# Tuning a minibinder against a moth AD domain protein

The target is an AD domain-containing protein from the Noctuidae, possibly just one domain of it: MDDAESSQNNNYSSIKEDLQAILKLVNAYVKVHLIKNCSYVGFVHSIDPVTHSIILSVPKEDAYQTIVIPGHAILNVTNETPPANIKPPKRKESPTHSIDDLLRRKKRLISWLKSNLLPVTELDDRIIIGNVTLLQPYNISDISTDNPIVAMQIRNVIEKMPHDFESK

The starting design is a 71-residue minibinder: NLSPSLKRLHQKFKQLEKIMKMAIADPDSEELQDMLVMHLIDNFGLEIDPDNPDIILIDEDGKQYHFTRRN

Predicted structure:
Amino acid sequence: MDDAESSQNNNYSSIKEDLQAILKLVNAYVKVHLIKNCSYVGFVHSIDPVTHSIILSVPKEDAYQTIVIPGHAILNVTNETPPANIKPPKRKESPTHSIDDLLRRKKRLISWLKSNLLPVTELDDRIIIGNVTLLQPYNISDISTDNPIVAMQIRNVIEKMPHDFESK
Amino acid sequence: NLSPSLKRLHQKFKQLEKIMKMAIADPDSEELQDMLVMHLIDNFGLEIDPDNPDIILIDEDGKQYHFTRRN
């Protein structure tokens, strides 16, 4: 009861109405105050712009612990001073793709998926595989489907493509 | 009215929620643990060692579920 009344310091409720303020929390070192008198301290990795769920990276010796927190469980988020010499974990970055690179990648993927007997069609810049859509730039993270089991199956097929596979 | 990149981010969180619920319901499933780890790596770019993950899932009631791979 008291937590709903005393949300004045770095109030997450007011911040979540401001998308720009939410995005500035990414990579910040924070304390997340949860229901049931729990809290976690770490670097903000990602925030859901709709539910305000948070993925934290918590430093643990020489590695990071990942904590996934639903927005409904969050009472407040406050900034903290990180320990000396500890930085947020690095993110994997994708290279910039030219139009020619994207077209070549699309052709390679379509040929590979067809060689695996999958029902593949094209729709504009998308690759349609049955009920699954693979979005430009066609990385594993660009598999769009409501079924995570199907997403993993398509991922596994794509991961088997030889680096030197040439579309025919 | 979210941008396309933010809509994609929200969709990745929705997929994560589905995987989390499955993994919490069957915590001994190595397949579901692999799906959880690979989703976090592939879709969020997290630097997780798939042979030694250290993941805490918090449910809507605040209960924590700790997923580590033993061997």

The binder's first strand pairs with the target strand around Thr66 and Val68. Its two helices reach target Ser46 to Val50, Ile55, and a helix bearing Pro148, Ile149, Met152 and Arg155.

All structures and binding effects here are a prediction model's best guesses, not measurements. Each round makes one replacement in the best design so far and is compared with that design.

## Round 1: Met20→Ala

Q: Is Met20→Ala likely to hurt the interaction with the target?

A: No, the predicted interaction stays about the same. Met20, in the binder's first helix, rests against target Val68, while the short alanine makes no lasting contact. Binder Leu16 picks up target Ile55, and other residues still cover Val68, which may cushion the loss. Met20 stays.

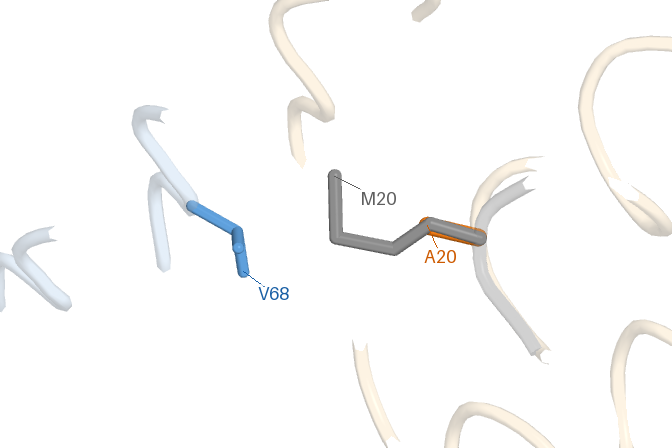
Met20→Ala near target Val68, with the old side chain gray, the new one orange and target residues blue. Each close-up shows one of several predicted models, with close polar atoms joined by dashes; the text follows the consensus of the predictions, so the two can differ.

## Round 2: Glu60→Pro

Q: How does predicted affinity change with Glu60→Pro?

A: It holds steady. This binder loop residue goes from leaning on target Pro70 to grazing target Ile35, Pro70 and Ala73. Neither its charge nor a stiffer loop seems to count for much, and Glu60 is kept.

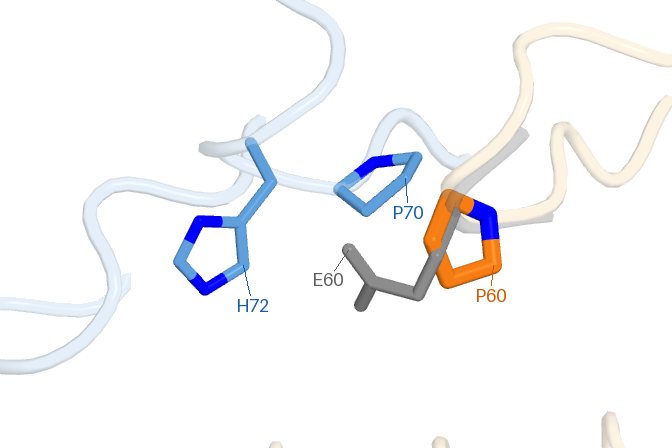
Glu60→Pro beside target Pro70 and His72.

## Round 3: Gln64→Leu

Q: Is the predicted effect of Gln64→Leu positive, negative or null?

A: Essentially null. Gln64, on the binder's second strand, hydrogen-bonds to target Tyr40. Leucine cannot, and only brushes the tyrosine. Binder Asn43 also loses touch with target Ser141. Both contacts look dispensable, but the replacement is dropped.

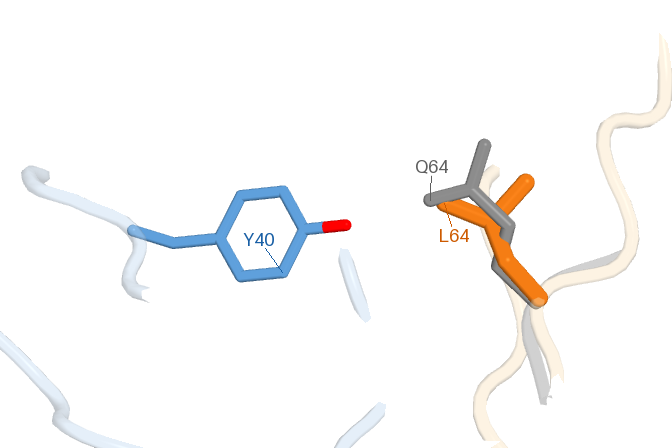
Gln64→Leu next to target Tyr40.

## Round 4: Asp54→Leu

Q: What does Asp54→Leu do to the modelled strength of the complex?

A: Nothing notable. On the binder's first strand, leucine gives up aspartate's hydrogen bond to target Gln65, and the Asn43 contact disappears again. Packing on Gln65 and backbone pairing with target Thr66 survive, which may be what matters. Asp54 remains.

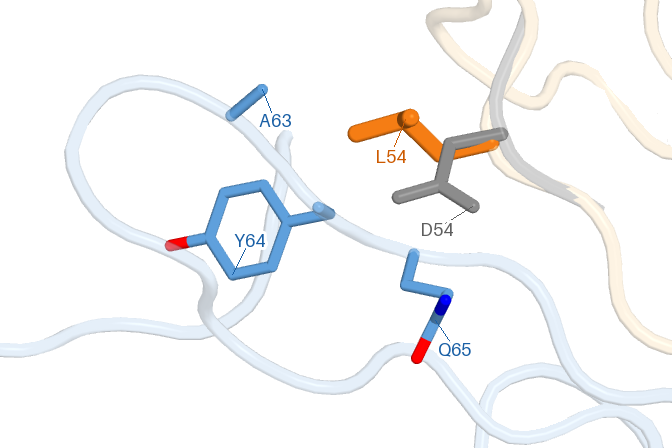
Asp54→Leu alongside target Ala63, Tyr64 and Gln65.

## Round 5: Gln64→Trp

Q: Would Gln64→Trp be expected to harm binding?

A: No, it probably stays the same. The hydrogen bond to target Tyr40 goes, and the large ring hardly meets the tyrosine. As with leucine, a greasier side chain finds little to grip, so Gln64 stays.

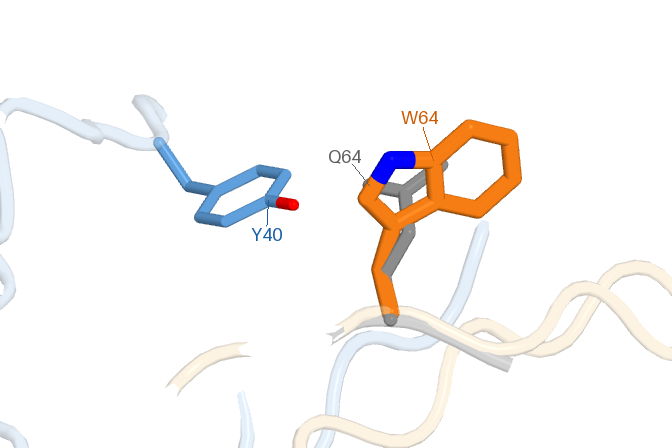
Gln64→Trp next to target Tyr40.

## Round 6: Leu40→Met

Q: What happens to predicted affinity with Leu40→Met?

A: It barely moves. Leu40, in the binder's second helix, skims target Ile55 and Thr66. Flexible methionine settles against Thr66, as does binder Leu46, and binder His10 adds target Pro49. The extra contacts bring no clear benefit, and Leu40 is retained.

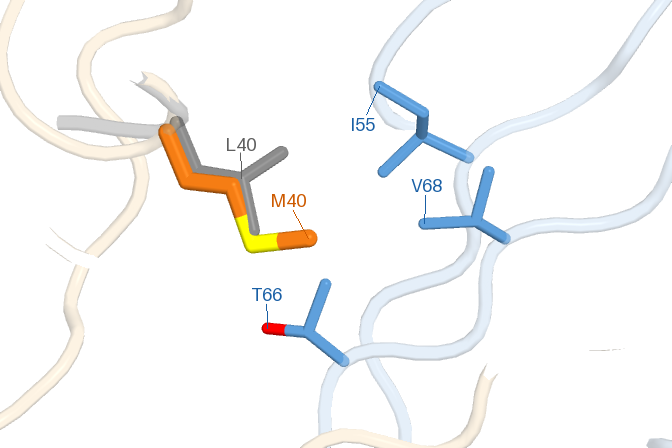
Leu40→Met near target Ile55, Thr66 and Val68.

## Round 7: Ile48→Pro

Q: Is Ile48→Pro positive, negative or null for computed affinity?

A: Null, or close to it. This binder loop residue loses its faint touch on target Thr66, while binder Phe44 and Asp49 gain packing on target His45 and Ala63, respectively. The position looks peripheral, and Ile48 stays.

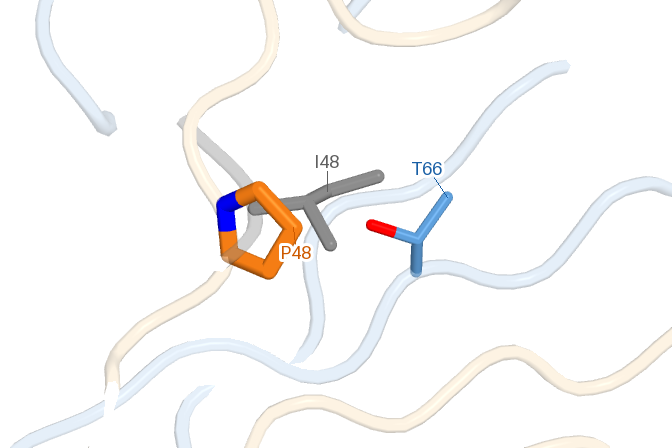
Ile48→Pro near target Thr66.

## Round 8: Ile56→Phe

Q: What does Ile56→Phe do to the complex's predicted strength?

A: Very little. Both side chains lie against target Gln65 and Ile67, and the binder strand keeps its backbone bonds to Thr66 and Val68. Binder His10 adds target Pro49, and binder Ile58 adds Ile67. The ring apparently fits without offering an advantage, so Ile56 remains.

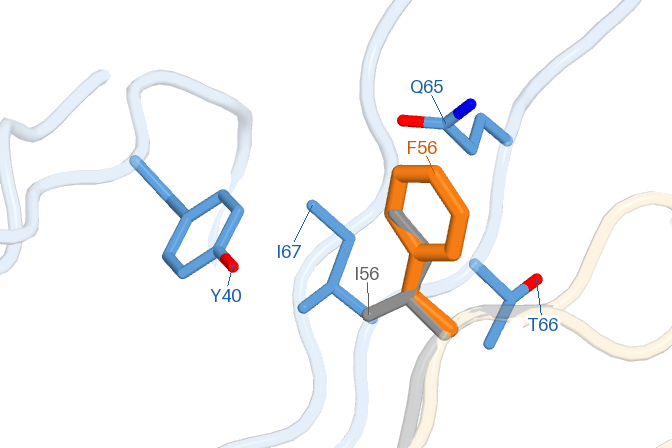
Ile56→Phe with target Tyr40, Gln65, Thr66 and Ile67.

## Round 9: Ile48→Leu

Q: Is Ile48→Leu likely to weaken the interaction?

A: No, the prediction is about level. Leucine grazes target Thr66 just as isoleucine does, and binder Leu16 reaches target Ile55. Like proline, it suggests this loop position contributes little directly. It is not adopted.

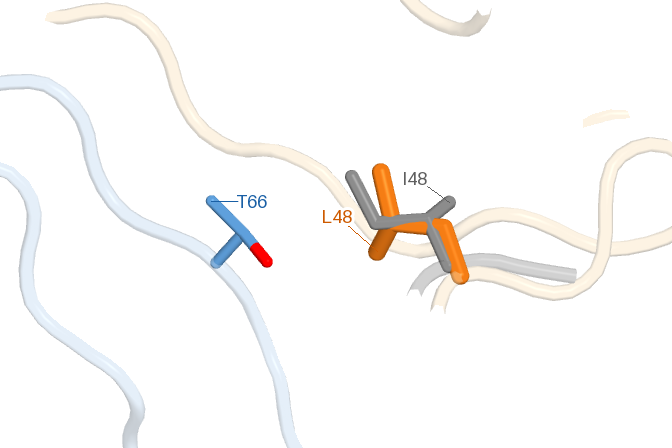
Ile48→Leu near target Thr66.

## Round 10: Met38→Glu

Q: How does predicted affinity respond to Met38→Glu?

A: It holds roughly steady. Met38, in the binder's second helix, sits on target Met152. Glutamate abandons that contact and only skims target Arg155, with no salt bridge despite the opposite charges.

Elsewhere, binder Met22 gains target Pro148, while binder Arg8 loses target Leu135 and binder Lys18 loses its bond to the target's Asp146 backbone. The contacts don't explain why these losses cost so little. Met38 stays.

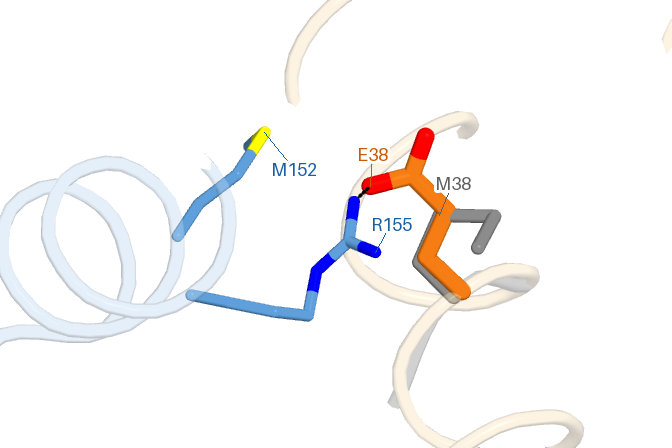
Met38→Glu by target Met152 and Arg155.

## Round 11: Asp54→Ser

Q: Is the computed effect of Asp54→Ser positive, negative or null?

A: About null. Serine preserves the hydrogen bond and packing with target Gln65 and the strand pairing with Thr66, though binder Asn43 slips off target Ser141. Together with leucine, it suggests that this position needs no negative charge. Asp54 is kept.

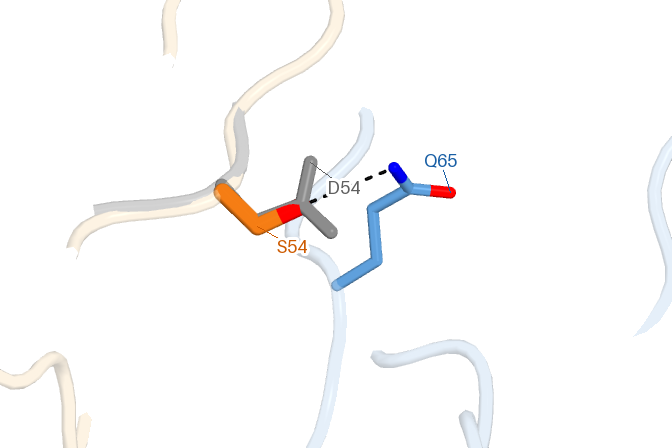
Asp54→Ser beside target Gln65.

## Round 12: Leu6→Gln

Q: What does Leu6→Gln do to the modelled strength of the complex?

A: Nothing much. Early in the binder's first helix, glutamine rests on target Pro49 as leucine does, so a polar tip seems tolerated. Far away, the backbone of binder Glu60 gains a hydrogen bond to target His72. Leu6 stays.

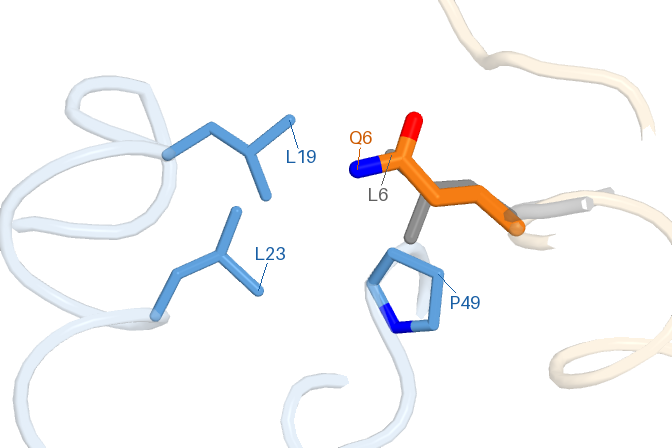
Leu6→Gln near target Leu19, Leu23 and Pro49.

## Round 13: Leu6→Val

Q: Should we expect Leu6→Val to hurt binding?

A: No, it likely stays the same. The shorter valine still reaches target Pro49, although binder Leu2 no longer does. Binder Leu16 and Lys18 add packing on target Ile55 and Asp146, respectively. Pro49 seems to accept varied partners, and Leu6 remains.

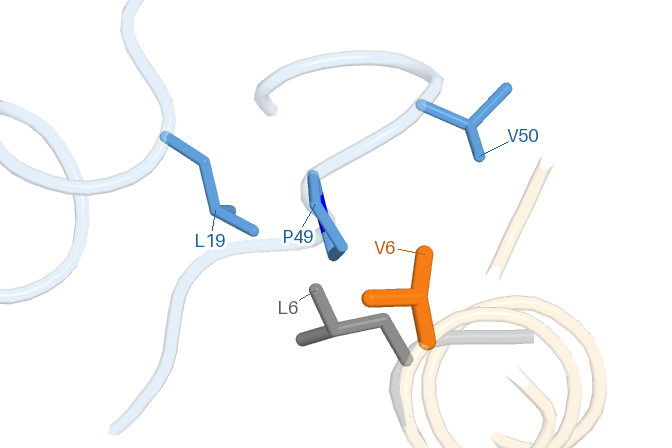
Leu6→Val near target Leu19, Pro49 and Val50.

## Round 14: Met35→Ile

Q: What change in predicted affinity follows Met35→Ile?

A: Predicted affinity rises. In the binder's second helix, isoleucine meets the same nonpolar patch as methionine: target Pro148, Ile149 and Met152. Binder Leu16 gains target Ile55, but that also happens in rounds with no improvement.

The contacts alone therefore don't explain the gain. Perhaps the stiffer, branched side chain fits more snugly or gives up less freedom on binding. This becomes the best design so far.

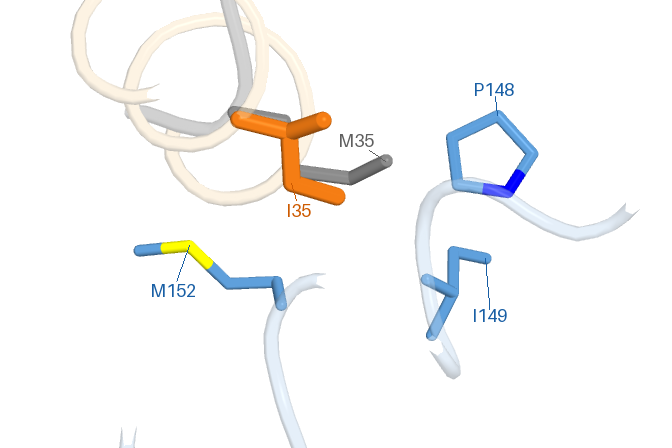
Met35→Ile against target Pro148, Ile149 and Met152.

## Round 15: Lys12→Ala

Q: Is Lys12→Ala positive, negative or null for predicted affinity?

A: Effectively null. Lys12, in the binder's first helix, only brushes target Ser141, and alanine has no consistent partner. Binder Glu47 also loses contact with target Lys90. Both contacts seem marginal, and the design keeps Lys12.

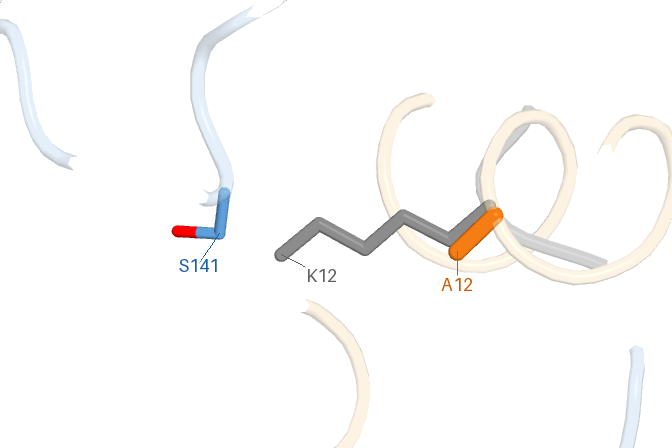
Lys12→Ala near target Ser141.

## Round 16: Gln15→Met

Q: What does Gln15→Met do to the predicted strength of the complex?

A: It strengthens it. Gln15, in the binder's first helix, hydrogen-bonds to the backbone of target Thr145. Methionine instead lies across target Thr145, Asp146 and Pro148. Broader packing at the edge of the nonpolar patch plausibly outweighs a hydrogen bond that must compete with water. The replacement is carried forward.

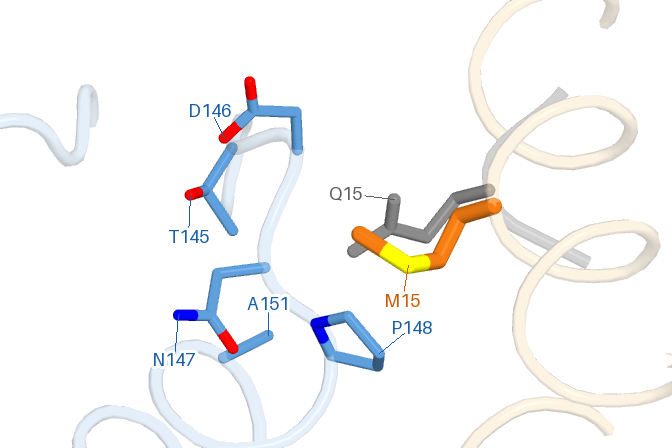
Gln15→Met with target Thr145, Asp146, Asn147, Pro148 and Ala151.

## The resulting design

The best design overall combines Met35→Ile and Gln15→Met: NLSPSLKRLHQKFKMLEKIMKMAIADPDSEELQDILVMHLIDNFGLEIDPDNPDIILIDEDGKQYHFTRRN

It is predicted to bind far better than the start, with a confidently modelled interface.

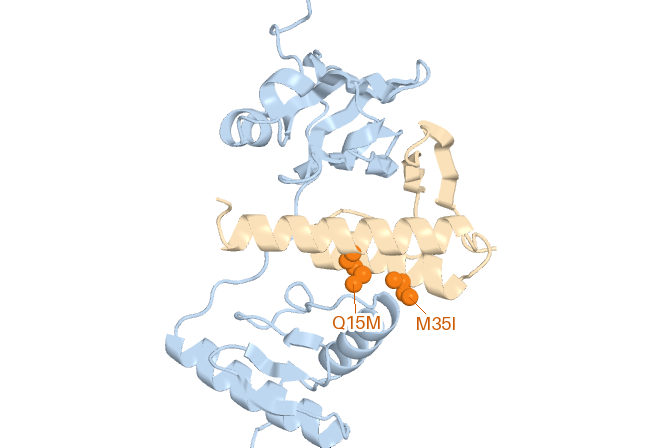
The final complex, with the target pale blue, the binder pale orange and side chains that differ from the start as orange spheres.

## What this target wants

The predictions favor close nonpolar packing around target Pro148, Ile149 and Met152. Both gains arise here, from isoleucine at binder position 35 and methionine at 15, alongside binder Ile19, Met22 and Met38.

The rest of the modelled interface rests on the binder strand from Asp54 to Ile58, paired with target Thr66 and Val68, and on hydrophobic side chains: binder Phe13 and Phe44 over target Ser46 and Ile55, and binder Ile58 against target Leu34, Tyr40 and Ile67 to Pro70. Binder His10 hydrogen-bonds to target Asp48, while binder Arg8 and Asp42 form salt bridges with target Asp142 and Arg155, respectively. These anchors look worth preserving, though of them only strand positions 54 and 56 are tested.

No replacement tried is predicted to do clear harm, so what to avoid is mostly wasted effort: extra bulk at binder positions 56 and 64, a negative charge at 38, or counting on every added contact to help. Binder positions 6, 12, 20, 40, 48, 54 and 60 also tolerate the replacements tried, without predicted gain.